User: The target is large ribosomal subunit protein uL22 from the Bacteroidota/Chlorobiota group: MEARAVKRYTRSSPRKMRLVIDLIRGKSVVQALNILQFHEKHAAKAAELTLKSAINNLTQKDAGINPESIIVKECFVDPGPTLKRISPAPMGRAYRIRKRSHHLTIVVTTKQ

The starting design is an antibody Fv: VH: QVQLQESGPGLVKPSETLSLTCTVSGFLGEDDLLHWVRQAPGKGLEWLGVINVAGETAYNTPFTSRLTISVDTSKNQFSLKLSSVTAADTAVYYCARDNSRSLTHWGQGTLVTVSS VL: EIVLTQSPDFQSVTPKEKVTITCRASQSVMNALHWYQQKPDQSPKLLIKHARQLLSGIPSRFSGSGSGTDFTLTINSLEAEDAATYYCQQSGELPLTFGQGTKLEIK

Predicted structure:
Amino acid sequence: MEARAVKRYTRSSPRKMRLVIDLIRGKSVVQALNILQFHEKHAAKAAELTLKSAINNLTQKDAGINPESIIVKECFVDPGPTLKRISPAPMGRAYRIRKRSHHLTIVVTTKQ
Amino acid sequence: QVQLQESGPGLVKPSETLSLTCTVSGFLGEDDLLHWVRQAPGKGLEWLGVINVAGETAYNTPFTSRLTISVDTSKNQFSLKLSSVTAADTAVYYCARDNSRSLTHWGQGTLVTVSS
Amino acid sequence: EIVLTQSPDFQSVTPKEKVTITCRASQSVMNALHWYQQKPDQSPKLLIKHARQLLSGIPSRFSGSGSGTDFTLTINSLEAEDAATYYCQQSGELPLTFGQGTKLEIK
Repeated sequence: MEARAVKRYTRSSPRKMRLVIDLIRGKSVVQALNILQFHEKHAAKAAELTLKSAINNLTQKDAGINPESIIVKECFVDPGPTLKRISPAPMGRAYRIRKRSHHLTIVVTTKQ
Repeated sequence: QVQLQESGPGLVKPSETLSLTCTVSGFLGEDDLLHWVRQAPGKGLEWLGVINVAGETAYNTPFTSRLTISVDTSKNQFSLKLSSVTAADTAVYYCARDNSRSLTHWGQGTLVTVSS
Repeated sequence: EIVLTQSPDFQSVTPKEKVTITCRASQSVMNALHWYQQKPDQSPKLLIKHARQLLSGIPSRFSGSGSGTDFTLTINSLEAEDAATYYCQQSGELPLTFGQGTKLEIK
């Protein structure tokens, strides 16, 4: 049984986020929360909130799940969609405006 | 198994620094946390703060200016210092091991009395 | 900060009867709620972690239930040795907080 959460964030770099989620990959969710809750960095807070959402999504499927049996199966950062905006110009030039967003995905699963 | 014992002076004068040590016997994993909790006589339990084996800390808000928690991993010892104490700091002080987000092991507690 | 409110504050109970103690959180802690027993002049002892998980060595007459904001500790057939003060504690967020305690006495 598996669940996931995806959260958008813009206030930390993907490199900082990858350092944080490397600490929790493969850990039980109780240990992962201890690691994240302890850190005050912006990325750790975003990861903590995303992990709590993933756990909540899993427990909504089965409220009797033992929290110590829940594992961080997978976590990764990818770029969110880049919004392209083409501004008209008198000479037909295209102008592209980029607004960066990053998505954190955390997947939790029960132990076998 | 894991055992914890608090030690330090039982009497501290007002305005001075309360200093305690928690000695841990047994194994602490890298993900274990050590908490300090106190209980004034006849009162409930009050969380003071937490430290990991790498020395990173978080403190309860009322104590952020007075409380220092530290660790010496070579000795399996954790220290608590609370500065500028008053009679309101009279309490039994506990150290407690956190494994899996619950306080699974507690020391016996040590009474510290703040008195002039 | 999450406030935990226990009920009742005090209860005098006949042996062999069922005892129910409640703990209400001011906001959801999901299942991050733990129960402790404290006898006079002793340190607290963890009975139940994560709302429902009985620790090894704790008698099966103890059980826990609930999630979110409302939690219950049940002692299904009270023994004389269960006279103690019981605390709930949340670990859903820092600072960790405890309920005010429930003192059980034997009639």

How does it sit on the target?

Model: All structures and outcomes here are computed, not measured, with each change judged by a structure predictor's score for the interface. HC and LC mark the binder's heavy and light chains, each numbered sequentially; residues without a chain label are the target's.

HC R101, in CDR-H3, lies against V30 and L33 and hydrogen-bonds to N34 and Q37. Along that target helix, HC D31 meets Q31, HC L33 meets N34, and HC V50, HC N52 and HC E56 surround F38. LC M30 and LC G92 reach K52, while CDR-L2, LC K49 and HC S100 engage the loop from A63 to E68.

User: What happens with L to Q at HC position 33 and K to N at LC position 49?

Model: HC L33, in CDR-H1, rests on N34, and the framework residue LC K49 forms a salt bridge with E68. The modelled interface deteriorates sharply, and no reliable pose emerges. Losing either the nonpolar packing or the charge pair could be responsible.

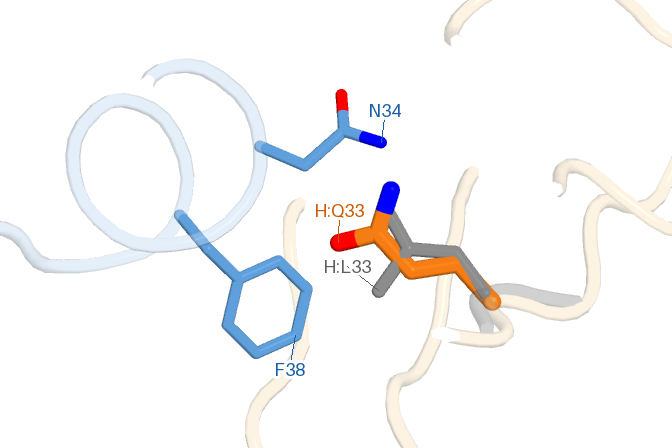
L to Q at HC position 33, overlaid on the earlier pose near N34 and F38, with the old side chain gray, the new orange and target residues blue. These views use one predicted model apiece and draw its polar contacts as dashes; the text follows the consensus of the predictions, so the two can differ.

User: And G to I at LC position 92?

Model: This CDR-L3 glycine hydrogen-bonds through its backbone to Q37 and K52. The variant is superior by the score and becomes the incumbent, the design that subsequent replacements build on. Isoleucine gives up the Q37 bond but keeps the one to K52 and packs against that lysine, probably benefiting from its long hydrocarbon stem.

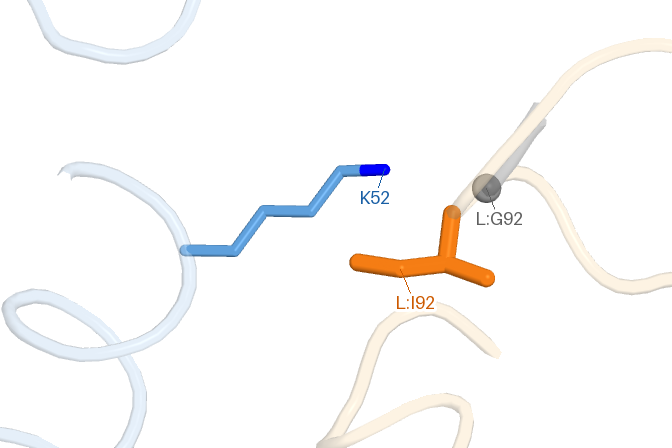
G to I at LC position 92, beside K52.

User: What about L to Y at HC position 33 with L to N at LC position 94?

Model: In the incumbent, HC L33 touches N34 and F38, and LC L94 lies against Q37. This pair is inferior by the score. Tyrosine keeps both partners, but asparagine only grazes Q37, and HC D31 loses a hydrogen bond to Q31 as the HC N99 backbone gains one. Thinner packing at Q37 may contribute, though neither replacement is isolated.

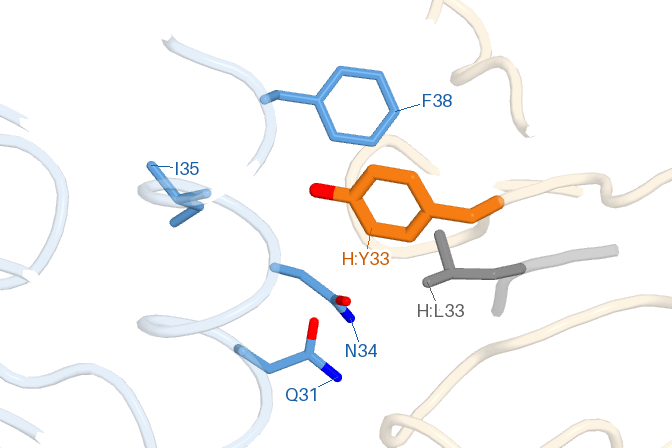
L to Y at HC position 33, with Q31, N34, I35 and F38.

User: How does L to F at HC position 33 fare alone?

Model: It replaces the same leucine against N34 and F38, and the modelled interface deteriorates severely. There is no dependable pose. A rigid ring might fit poorly, but the larger tyrosine kept its contacts in the previous round, so size alone is no explanation.

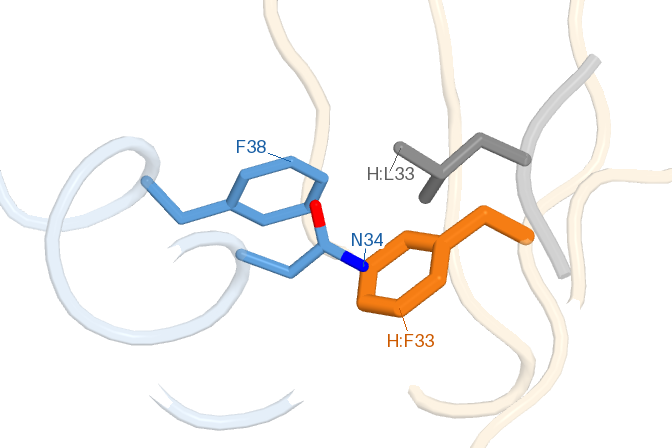
L to F at HC position 33, near N34 and F38.

User: What comes of M to I at LC position 30 and I to L at LC position 92?

Model: LC M30, in CDR-L1, contacts K52 and N56, while LC I92 holds K52 by packing and a backbone bond. The modelled interface improves, and both replacements carry forward. LC I30 lies against I55, N56 and T59; LC L92 still touches K52, with its backbone now bonding to Q37. LC E93 gains a salt bridge to K52, although the HC S100 bond to E68 and LC L94 packing on Q37 disappear. Together, the branched side chains may fit this helical surface better.

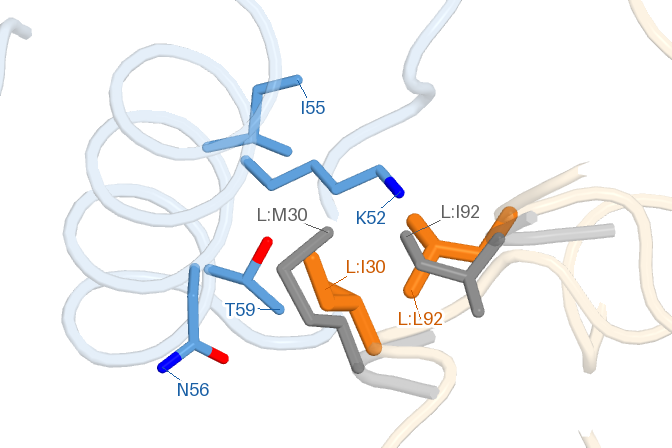
M to I at LC position 30 and I to L at LC position 92, with K52, I55, N56 and T59.

User: And S to E at HC position 100 with R to Y at HC position 101?

Model: The serine touches E68, and the arginine spans V30, L33, N34 and Q37. By the score, the result is far inferior, and it cannot be placed with confidence. Glutamate may be repelled by E68, while tyrosine may fail to reproduce the arginine's hydrogen bonds.

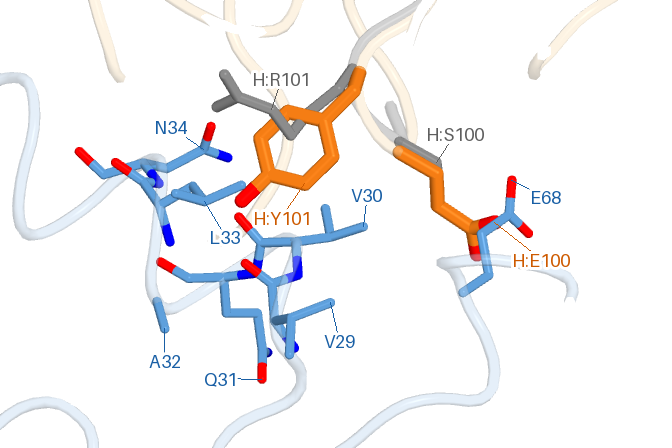
S to E at HC position 100 and R to Y at HC position 101, overlaid on the earlier pose near V30, L33, N34 and E68.

User: Suppose S to E at HC position 100 comes with R to Q at HC position 101?

Model: The same contacts with E68 and the helix are at stake. Again the modelled interface deteriorates greatly, leaving no trustworthy pose. Glutamine can hydrogen-bond but is shorter than arginine and uncharged; its effect cannot be separated from the glutamate's.

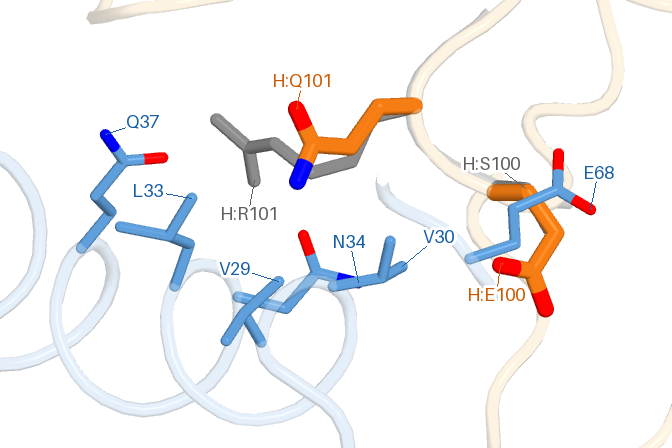
S to E at HC position 100 and R to Q at HC position 101, overlaid on the earlier pose near V30, L33, N34, Q37 and E68.

User: What about A to R at HC position 58 and S to G at HC position 100?

Model: HC A58, in CDR-H2, hardly reaches F38, and HC S100 rests on E68. This variant is superior by the score and takes over as the incumbent. HC R58 packs against F38 and E40, hydrogen-bonds to the Q37 backbone and forms a salt bridge with E40. HC G100 only brushes V30 and E68. Arginine's reach and charge offer a plausible reason, but glycine's flexibility could also help.

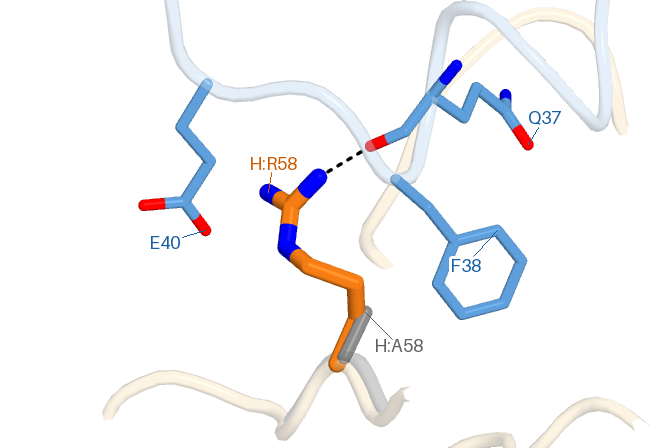
A to R at HC position 58, with Q37, F38 and E40.

User: What does R to Y at HC position 101 do by itself?

Model: The arginine packs against V30 and L33 and bonds to N34 and Q37. With tyrosine, the design is far inferior by the score. The packing survives, but both hydrogen bonds vanish, as do those from LC H50 to E68 and the LC L92 backbone to K52. This suggests that covering the nonpolar patch is not enough.

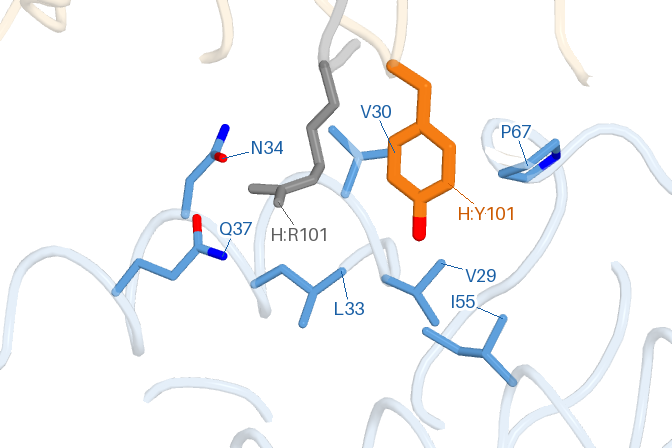
R to Y at HC position 101, near V30, L33, N34 and Q37.

User: And G to Y at HC position 100 with R to D at HC position 101?

Model: The glycine skims V30 and E68, next to the arginine's hold on the helix. The modelled interface deteriorates markedly. The pose shifts, putting HC Y100 against V30, L33 and P67 and pairing HC D101 with K52. HC R58 loses its Q37 bond and E40 salt bridge, and the new contacts apparently fail to compensate.

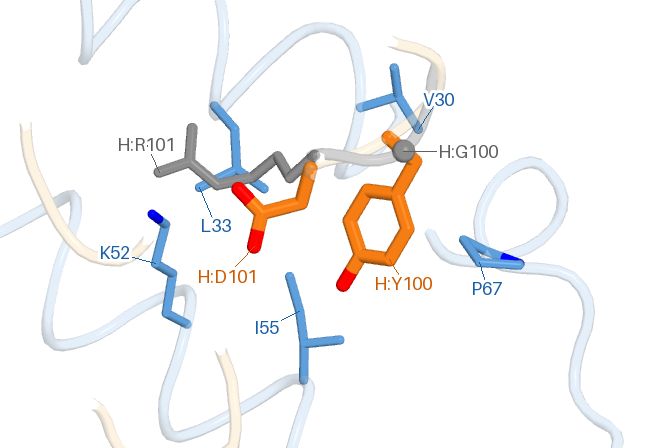
G to Y at HC position 100 and R to D at HC position 101, with the old binder overlaid on the new pose near V30, L33, K52 and P67.

User: How about E to R at HC position 56?

Model: This CDR-H2 glutamate leans on F38. The score is essentially unchanged, so the incumbent stays. Arginine leans on F38 too, suggesting that the contact depends more on the side chain's stem than on its charge.

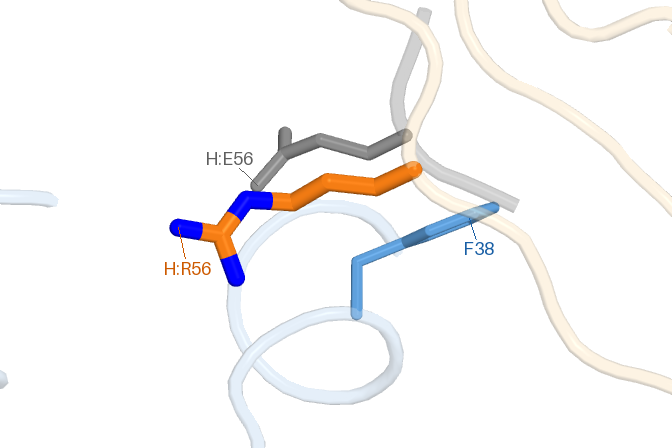
E to R at HC position 56, beside F38.

User: What follows from N to D at HC position 52 and R to L at HC position 101?

Model: HC N52 borders F38, while HC R101 contacts V30, L33, N34 and Q37. The variant proves far inferior by the score, with no reliable placement. Leucine's side chain cannot hydrogen-bond, and a charge beside F38 may add a separate cost.

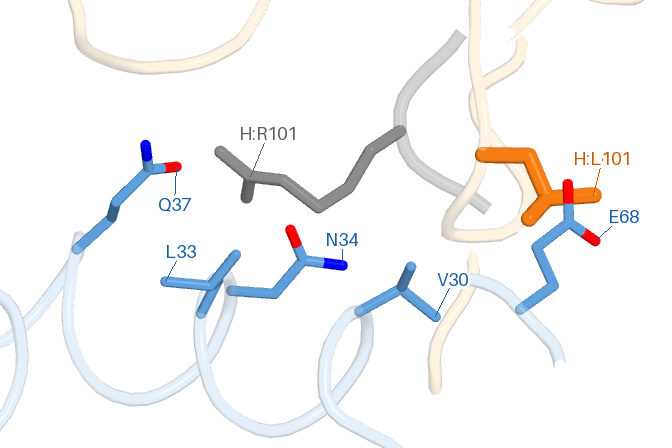
R to L at HC position 101, overlaid on the earlier pose near V30, L33, N34 and Q37.

User: And I to L at LC position 30?

Model: The isoleucine now touches K52, N56 and T59. This round comes out about level, and isoleucine is retained. Leucine settles against I55 and N56, apparently trading one patch of packing for a comparable one.

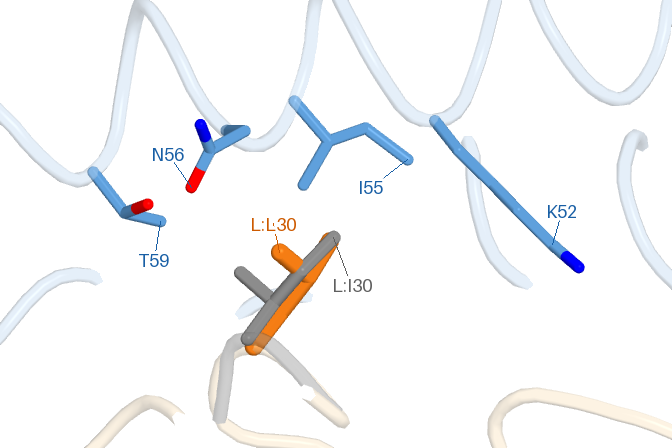
I to L at LC position 30, with K52, I55, N56 and T59.

User: What about R to Y at HC position 101 with Q to F at LC position 53?

Model: The arginine bonds to N34 and Q37 beside V30 and L33; LC Q53, in CDR-L2, touches and hydrogen-bonds to N66. The modelled interface deteriorates steeply. Tyrosine only packs against N34, while phenylalanine spreads over I65, N66 and P67 without the bond. That broader contact seemingly cannot offset losing arginine.

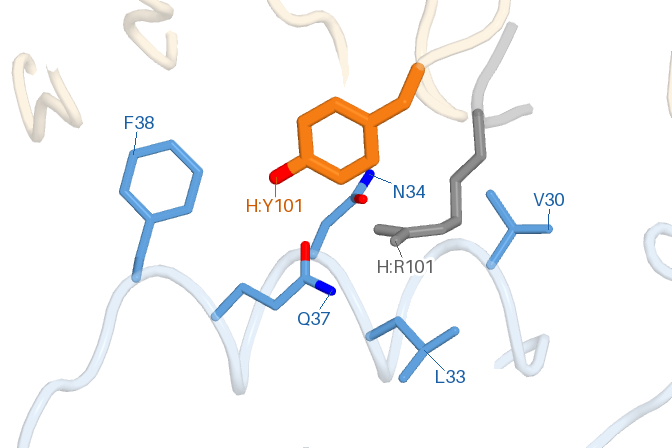
R to Y at HC position 101, with V30, L33, N34, Q37 and F38.

User: And R to Y at HC position 101 with L to S at LC position 92?

Model: Alongside the arginine's helix contacts, this involves the leucine's packing and backbone bond with K52. The combination is greatly inferior by the score, and its pose is uncertain. Serine may lose useful packing, but the tyrosine replacement is already damaging alone.

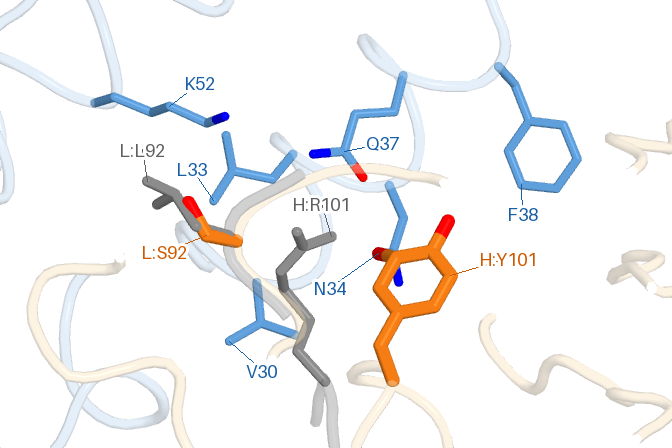
R to Y at HC position 101 and L to S at LC position 92, near L33, N34, Q37 and K52.

User: How does L to M at HC position 33 fare with R to Y at HC position 101?

Model: HC L33 now rests on F38, and HC R101 holds V30, L33, N34 and Q37. The modelled interface deteriorates badly. Methionine touches N34 and F38, and tyrosine bonds to N34 but not Q37, while HC V50 and HC N52 lose F38. The missing arginine probably matters, leaving methionine's own effect unknown.

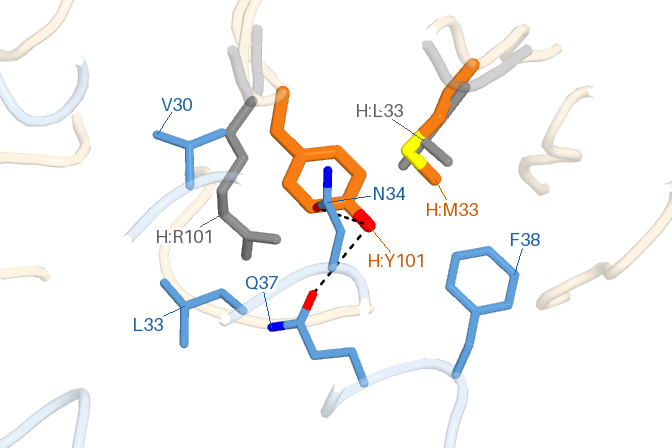
L to M at HC position 33 and R to Y at HC position 101, near N34, Q37 and F38.

User: Which design ranks highest overall?

Model: It is the incumbent from round eight: VH: QVQLQESGPGLVKPSETLSLTCTVSGFLGEDDLLHWVRQAPGKGLEWLGVINVAGETRYNTPFTSRLTISVDTSKNQFSLKLSSVTAADTAVYYCARDNGRSLTHWGQGTLVTVSS VL: EIVLTQSPDFQSVTPKEKVTITCRASQSVINALHWYQQKPDQSPKLLIKHARQLLSGIPSRFSGSGSGTDFTLTINSLEAEDAATYYCQQSLELPLTFGQGTKLEIK

It carries HC R58, HC G100, LC I30 and LC L92. By the score it is far superior to the start, and its interface is predicted with confidence.

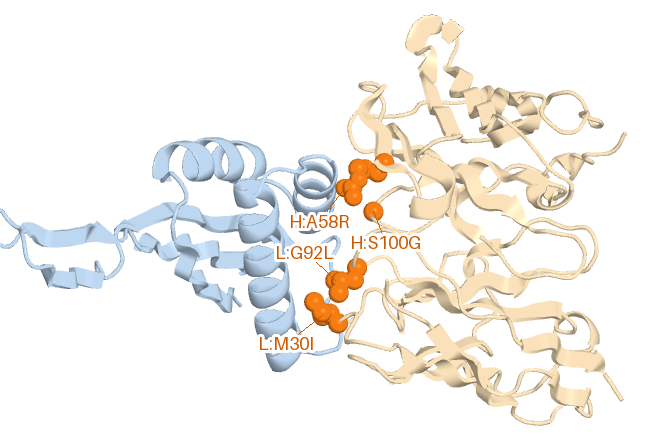
The whole final complex, with the target pale blue, the binder pale orange and side chains that differ from the start as orange spheres.

User: What does this target want from a binder?

Model: The predictions favor arginine at HC 101, combining packing on V30 and L33 with hydrogen bonds to N34 and Q37. Around F38 they favor leucine at HC 33, alongside HC V50 and HC N52, while HC 56 accepts either glutamate or arginine. Arginine at HC 58, reaching E40, is favored together with glycine at HC 100.

From K52 to T59, the preference is for branched nonpolar side chains at LC 30 and LC 92, with LC E93 pairing with K52. The best design also keeps LC K49 and LC H50 on E68, and LC Q53 on N66.

The predictions argue most clearly against tyrosine at HC 101 and phenylalanine at HC 33. Other replacements at those positions, glutamate at HC 100 and loss of the LC K49 charge also look unfavorable, though that evidence comes only from paired changes.